Student: A phenylalanine sits on a loop of this target, just after a proline and a valine. The protein is a lipocalin-like domain-containing protein from a Saprospirales bacterium, possibly just one domain of it.

The target sequence is: MFASCGDDTEDCSAGLYGDDCENRLQDLYIGTWSGDDCDGDPYSIVISGGDTAEDIVILNGGLEIQGKATSQTMFDIPTQTLTEPVFQLEVTIVGDGTLLEDGTISFTATVTSAFGGGTCTNIMTKQ

The starting nanobody is: EVQLVESGGGVVQPGGSLRLSCVASRITYPPLKMAWYRQTPGNQRDWLATIDSIGSTNYADSVKGRFTVSRDNAKNTVYLQMNSLRPEDTALYYCRDKIFDYWGQGTLVTVSS

The two are predicted to dock like this:
Amino acid sequence: MFASCGDDTEDCSAGLYGDDCENRLQDLYIGTWSGDDCDGDPYSIVISGGDTAEDIVILNGGLEIQGKATSQTMFDIPTQTLTEPVFQLEVTIVGDGTLLEDGTISFTATVTSAFGGGTCTNIMTKQ
Amino acid sequence: EVQLVESGGGVVQPGGSLRLSCVASRITYPPLKMAWYRQTPGNQRDWLATIDSIGSTNYADSVKGRFTVSRDNAKNTVYLQMNSLRPEDTALYYCRDKIFDYWGQGTLVTVSS
């Protein structure tokens, strides 16, 4: 019996898509992405694969931010608290990303800490 | 309040080297992300390099391969090693805490024969 695995991830195992359920959602997001930070200065982030086909890890500033590719156009950053490894600062992060038709990602994150926080949306281009 | 003080500027011949220092004092928060800029008269400040807390760096194309940013967290100091200096590198050089938007007063670098 065939699973109904068109181009819709609803019919494949978690994190898989495509006609044969061979494509991993994480692969849509893995790479080096460049854009401007909230100050308008150039910066890059690296997205790597996590443990499963839907998991991604966003590497930024010594933080390893855990994310989940939820569809072929979206990933989520569930609310999580991380400890920055050099200064042991606890930060809380929540966010999401959208893969746009032009191949860029609109990435939004809210970061809070004992010293403040903020929300920023960046447009990132794959290198 | 955080105070950033740049030093190490001076006059150097083309092809020479300088190392700038940016010392952060009165730190009430971690200096997670630090950056270097430069400014010539009549122009906006140009971004040169950024370094995060774990030492990951990013550089403007105009200085990549010639300038190296580094940090010593135990001394709350960020460095800019400038090699193969050119007359167009003549500028006032600033360090900045990008998280809390603190700037130093700058240190002057003059490259002339």

How do they meet?

Tutor: Every structure and outcome here is computed, and none is measured. Numbering runs sequentially along each chain, without an antibody scheme. Your phenylalanine is target F87, and binder P30, P31, L32, S53 and N73 gather around it. Binder Y29, P30 and F100 meet target F115. Nearby, binder R96 and K98 face an acidic patch of target D37, D39 and D41.

Student: Taking this nanobody as the parent sequence, is P31Q+S53R a favourable change?

Tutor: No, it is predicted to be strongly unfavourable. In the parent, binder P31 rests on target F87, while binder S53 hydrogen-bonds to target E84 and touches V86 and F87. The mutant has no reliable placement. Arginine could pair with a glutamate in principle, but may be too long here.

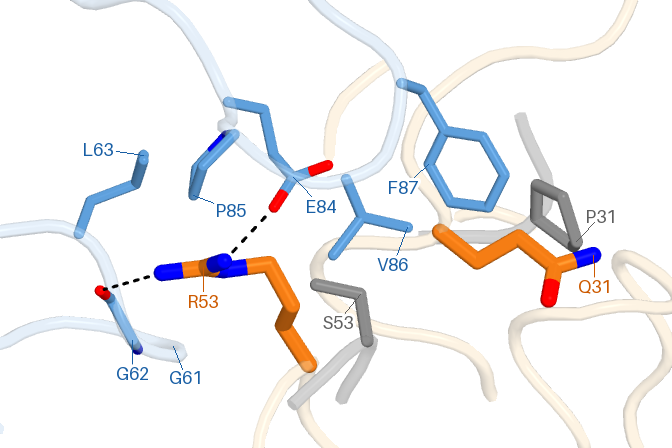
Binder P31Q+S53R near target E84, V86 and F87, with old side chains gray, new ones orange and target residues blue. Dashes in these pictures mark polar contacts in a single prediction; a bond that most other predictions lack is treated as absent in the text.

Student: What is the expected outcome of Y29V+L32A+S53Y+R96K?

Tutor: Probably much diminished binding, with no dependable model of the complex. The mutations shrink binder side chains that touch target F115, E84 and F87, put a ring in place of the small serine, and alter the salt-bridge partner of target D39 and D41. Any could be responsible.

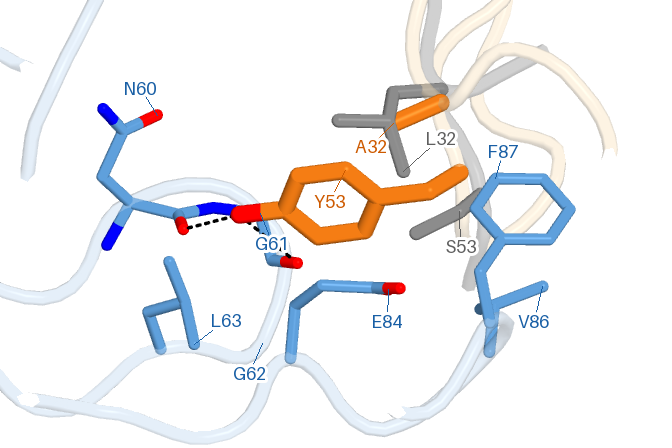
Binder S53Y and L32A near target E84, V86 and F87.

Student: How does Y29L+K98P stack up against the parent sequence?

Tutor: Far behind in predicted binding, and its position on the target is uncertain. Binder K98 forms salt bridges with target D37, D39 and D41, which proline cannot do. That is a plausible cause, though binder Y29 also gives up the ring that lies against target F115.

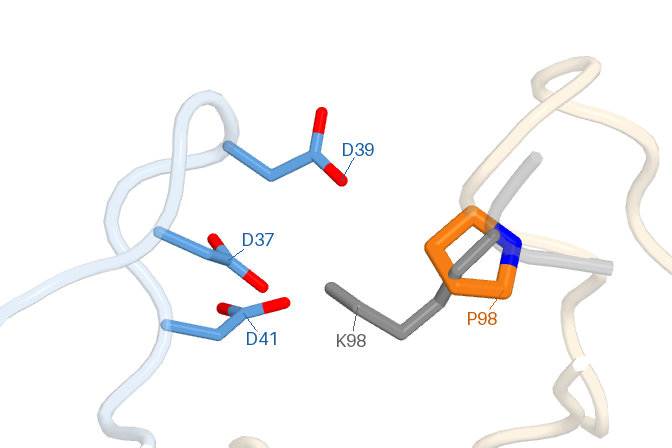
Binder K98P, laid onto the earlier design's pose, near target D37, D39 and D41.

Student: Is I54F+F100L better, worse or the same?

Tutor: Worse, by prediction. In the parent, binder I54 lies against target G62 and V86, and binder F100 against target F115. Both positions stay hydrophobic but change shape. Without a trustworthy pose, the contacts cannot say which matters.

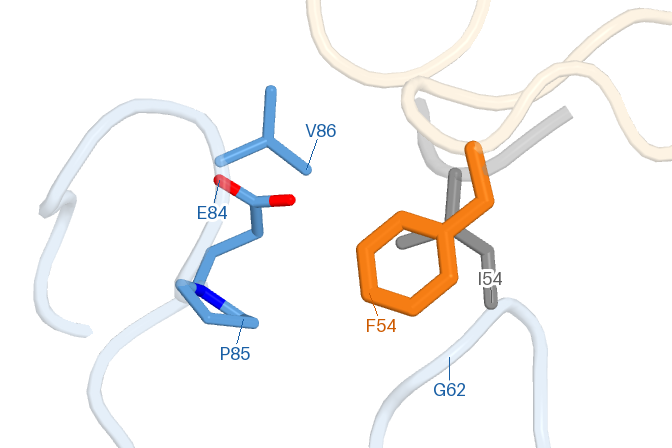
Binder I54F near target G62 and V86.

Student: Would P31M+F100L be favourable?

Tutor: Yes, the prediction is favourable, and this becomes the parent sequence. Binder L100 keeps the contact with target F115, so a ring is not required there. Binder M31 only grazes target F87, and binder Y29 leaves F115, so the contacts do not explain the gain. Since F100L appears in both mutants, I54F looks the likelier liability in the previous one.

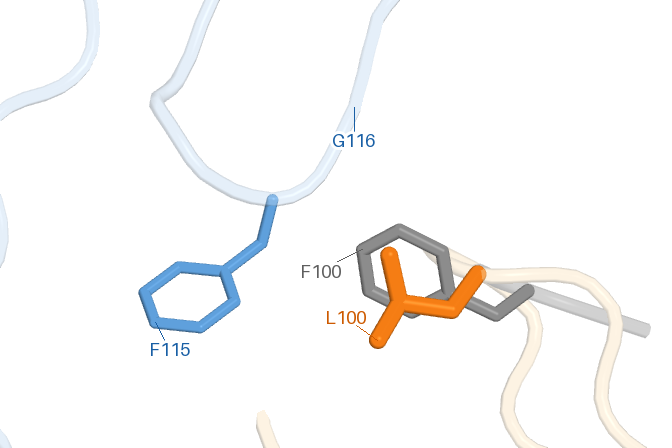
Binder F100L beside target F115 and G116.

Student: What outcome is expected for L32P+L100F?

Tutor: Probably a large loss of binding. Binder L32 now nestles against target E84, F87 and L89, and the mutant finds no convincing pose. Proline shortens that reach and constrains the backbone. It is the stronger suspect, since the starting design docks with F100.

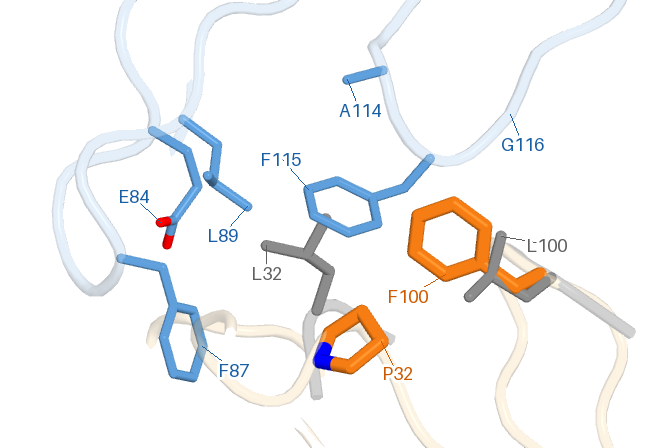
Binder L32P+L100F, laid onto the earlier design's pose, near target E84, F87, L89 and F115.

Student: Where does P30V+I54H stand against the parent sequence?

Tutor: Far behind, as modelled, with no clear placement. Binder P30 spans target F87, L89 and F115, and its rigid ring may also shape CDR1. Valine lacks that constraint, while histidine brings a polar ring to where binder I54 meets target G62.

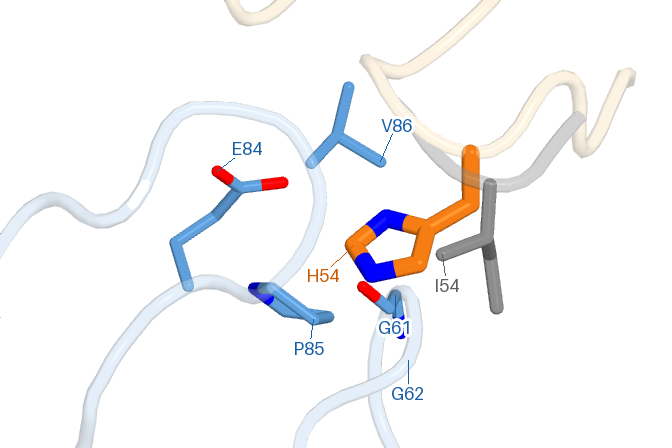
Binder I54H near target G61, G62 and V86.

Student: Is I54Y+K98R better, worse or the same?

Tutor: Predicted binding is much worse, and the pose is unresolved. Arginine keeps the charge that binder K98 offers the target's aspartates, but has a broader tip. Tyrosine adds bulk beside target G62. Every ring so far at binder position 54 accompanies a loss, though always alongside another mutation.

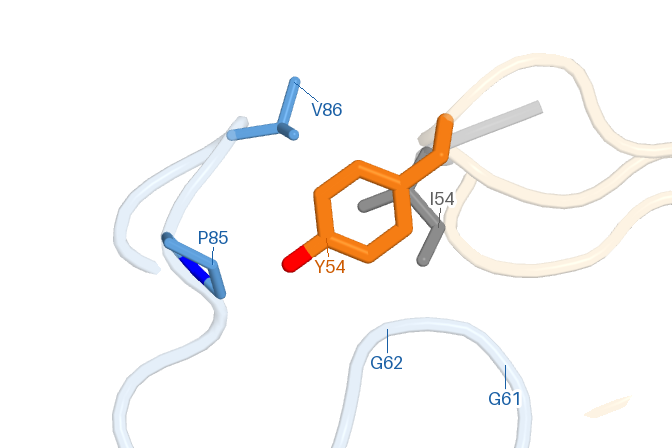
Binder I54Y near target G61, G62 and V86.

Student: Is N58I+I99F a favourable change?

Tutor: Yes, it is computed to be favourable, and both mutations enter the parent sequence. Binder I99 only brushes target F115, whereas F99 reaches target V111, and binder L100 gains target G116. Binder position 58 trades a hydrogen bond to the backbone of target P42 for a light touch. Fuller hydrophobic contact may outweigh that loss, but neither mutation is isolated.

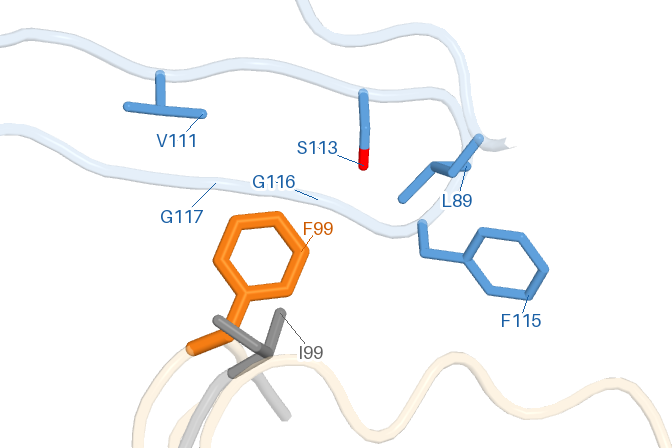
Binder I99F near target L89, V111 and F115.

Student: What should I expect from R26I+T28F+L32F+K98H?

Tutor: Probably far weaker binding, with no credible pose. Binder R26 and T28 have little contact to lose. However, phenylalanine may crowd the spot where binder L32 meets target E84, F87 and L89, and a mostly neutral histidine is a poor substitute for binder K98 among the target's aspartates.

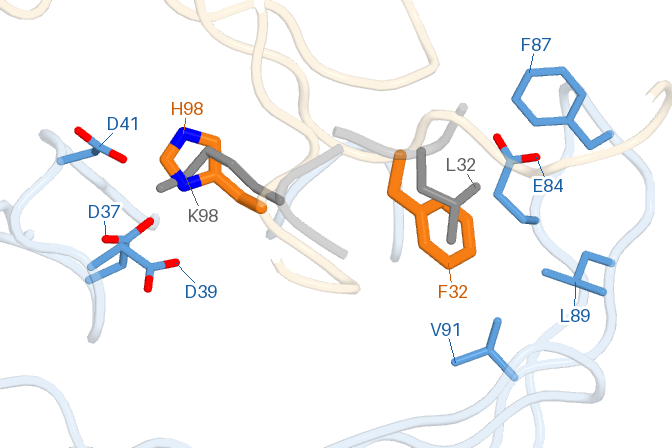
Binder L32F and K98H near target D37, D39, D41, E84, F87 and L89.

Student: How does K33T+S53D compare with the parent sequence?

Tutor: Roughly level in the prediction, so the parent stays. Binder position 33 loses only faint contact with target D37 and Y43. Binder D53 gives up the serine's hydrogen bond to target E84 and its contacts with V86 and F87, but touches target G61 and bonds to the G62 backbone. Binder F99 also gains target S113. These gains may offset the losses and the like charge now beside target E84.

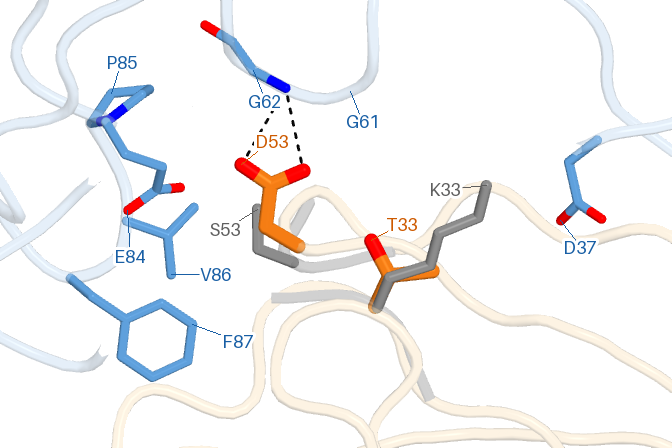
Binder S53D and K33T near target D37, G61, G62 and E84.

Student: Is P30R+M31I better, worse or the same?

Tutor: Much worse, according to the model. Binder R30 keeps target F87 but loses L89 and F115, while position 31 still only skims F87. New contacts appear, from binder Y29 and Y102 to target F115 and from binder F99 to target V91. They apparently cannot replace a compact proline among hydrophobic side chains.

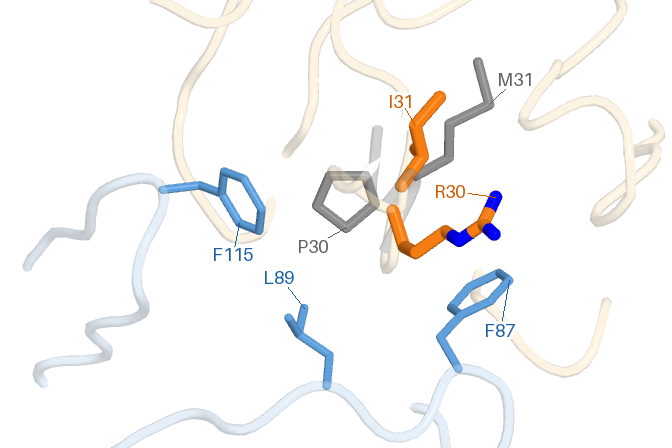
Binder P30R+M31I near target F87, L89 and F115.

Student: Would Y29L+R96I be favourable?

Tutor: No, it is expected to be very unfavourable. Binder position 29 touches target F87 lightly either way. The clearer change is that binder R96 loses its salt bridge with target D39, and isoleucine makes no lasting contact. That suggests the charge matters, though Y29L may contribute.

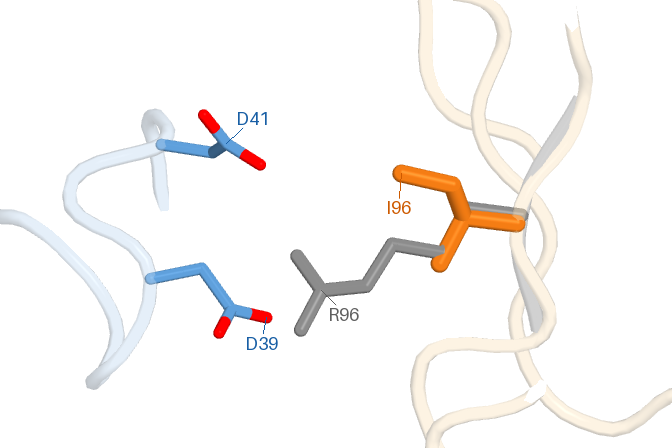
Binder R96I near target D39 and D41.

Student: What is the likely outcome of L32G+F99L?

Tutor: Probably sharply diminished binding. Binder G32 loses target E84 and L89 and hardly reaches F87. Binder L99 loses target V111 and just grazes L89, and binder L100 slips off target G116. Both smaller residues seem to leave the hydrophobic surface poorly covered.

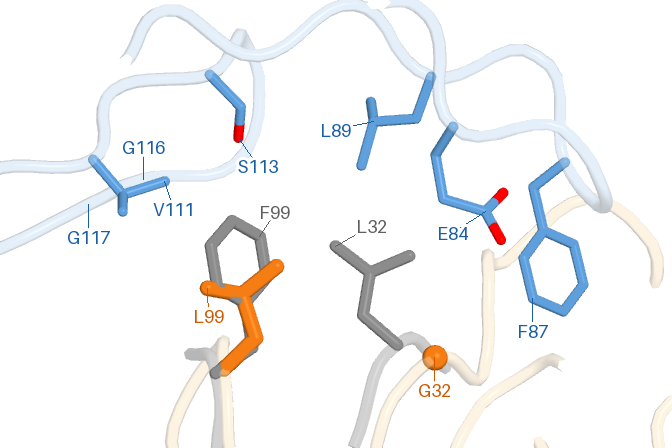
Binder L32G+F99L near target E84, F87, L89 and V111.

Student: How does R26P+P30L+F99W+L100W stack up?

Tutor: Far behind the parent sequence in predicted binding. Binder position 26 stays out of contact. Binder W99 adds target V91 to V111, but binder W100 loses target G116, and binder L30 keeps only target F87, dropping L89 and F115. Larger rings do not rescue a mutant lacking that proline, and may bring costs of their own.

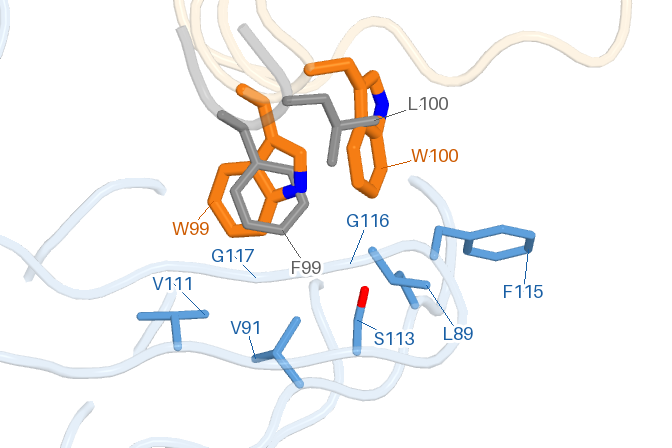
Binder F99W and L100W near target V91, V111, F115 and G116.

Student: Is P30V+L32T better, worse or the same?

Tutor: Far worse, as computed. Both binder positions keep target F87, but both lose L89, while V30 also loses target F115 and T32 loses target E84. Binder I54 gains target V86 and binder F99 gains target S113, though binder L100 leaves target G116. Touching F87 without its neighbours appears insufficient.

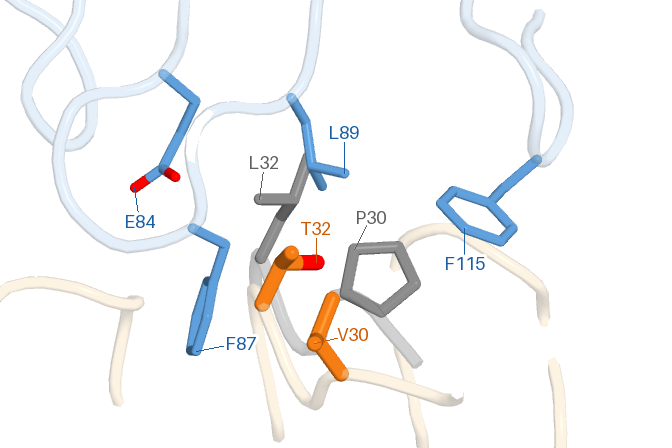
Binder P30V+L32T near target E84, F87, L89 and F115.

Student: Is T28N+M34V+S53D+D101G a favourable change?

Tutor: Yes, predicted binding improves, and all four pass into the parent sequence. Binder D53 again swaps the serine's bond to target E84 for one to the G62 backbone, and lies against target G61, E84 and V86 despite the like charge. Binder Y29 regains target F115, and binder N73 meets target V86. The other mutated positions make little or no contact. S53D with K33T is only level, so those positions may help indirectly, perhaps by shaping loops or removing negative charge near an acidic target.

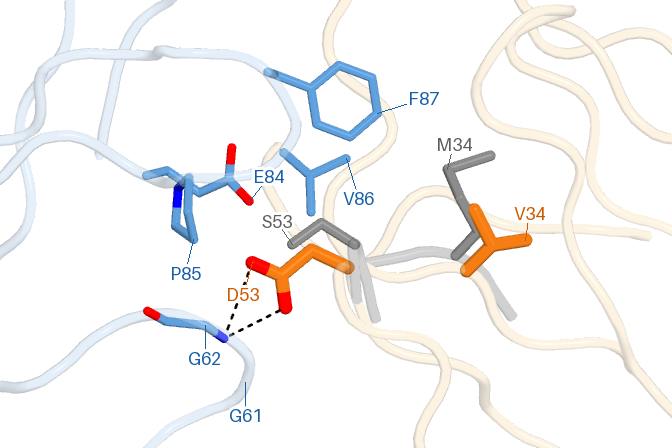
Binder S53D and M34V, with target G61, G62, E84 and V86.

Student: What is expected of K98Q+F99Q?

Tutor: Probably diminished binding. Binder Q98 keeps a hydrogen bond to target D37, but the salt bridges with D37, D39 and D41 are gone. Binder F99, which lies on target L89 in this parent, becomes a polar residue that scarcely reaches it. Both losses plausibly count.

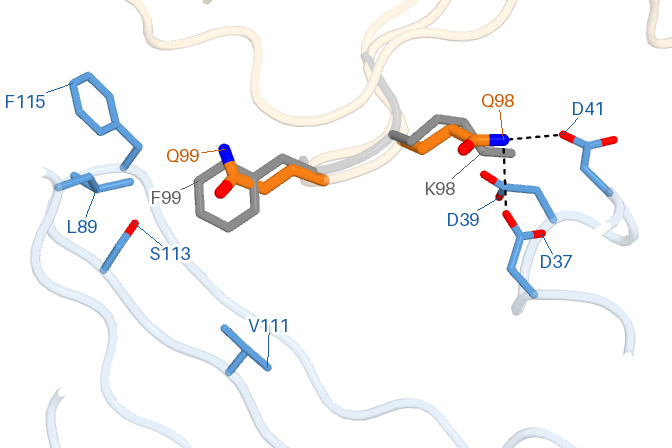
Binder K98Q+F99Q near target D37, D39, D41 and L89.

Student: How does L32V+D53N+I54L+K98R fare against the parent sequence?

Tutor: Far behind in the prediction. Binder N53 removes the like charge and hydrogen-bonds to target E84 and the G61 backbone. But binder V32 loses target E84, binder L54 loses target G62, and binder R98 forms no salt bridges, merely brushing target D39 and Y43. Binder D52, N73 and L100 lose contacts too. Conservative mutations can evidently disturb a close fit.

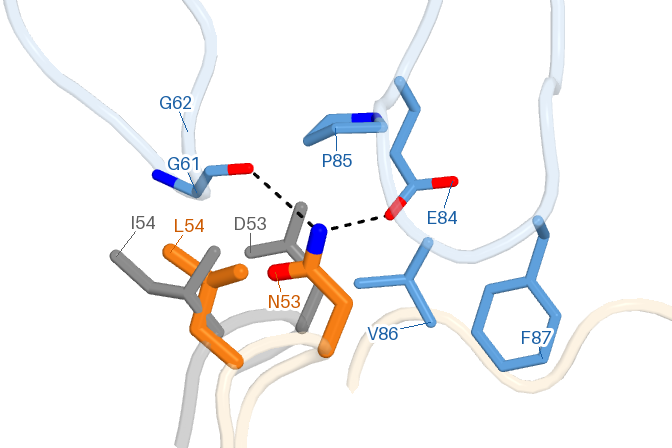
Binder D53N and I54L near target G61, G62, E84 and V86.

Student: Which design comes out best overall?

Tutor: The one carrying T28N+P31M+M34V+S53D+N58I+I99F+F100L+D101G. It is predicted to bind far better than the start, with a confidently modelled interface.

Its sequence is: EVQLVESGGGVVQPGGSLRLSCVASRINYPMLKVAWYRQTPGNQRDWLATIDDIGSTIYADSVKGRFTVSRDNAKNTVYLQMNSLRPEDTALYYCRDKFLGYWGQGTLVTVSS

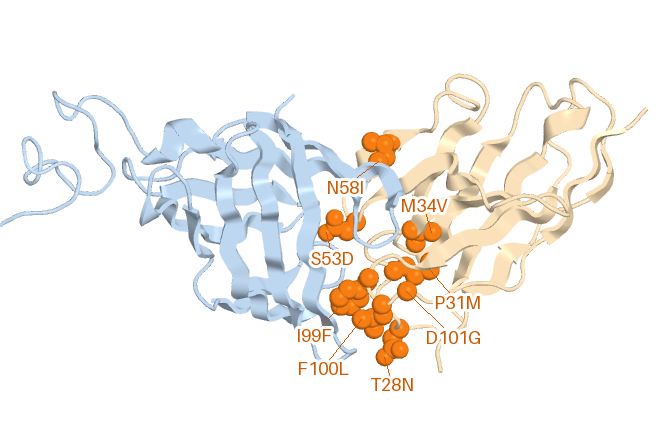
The whole final complex, with the target pale blue, the binder pale orange and side chains that differ from the start as orange spheres.

Student: So what does this target want from a binder?

Tutor: The predictions favour hydrophobic cover for target F87, L89 and F115. The binder supplies it with a compact proline at 30, leucine at 32, phenylalanine at 99 and leucine at 100, helped by Y29.

They also favour positive charge at target D37, D39 and D41, specifically arginine at binder 96 and lysine at 98. Binder framework residues Y37 and W47 back these up at target D41 and P42, though neither is varied. Near target G61, G62 and E84, the favoured binder residues are a small polar one at 53, serine or aspartate, and isoleucine at 54.

The things to avoid in the binder are bulk at 53, rings at 54, replacing P30, resizing L32 and losing either positive charge. Even arginine for K98 appears only in mutants predicted to bind much worse. Every mutant combines several mutations, so these preferences are inferred from recurring patterns.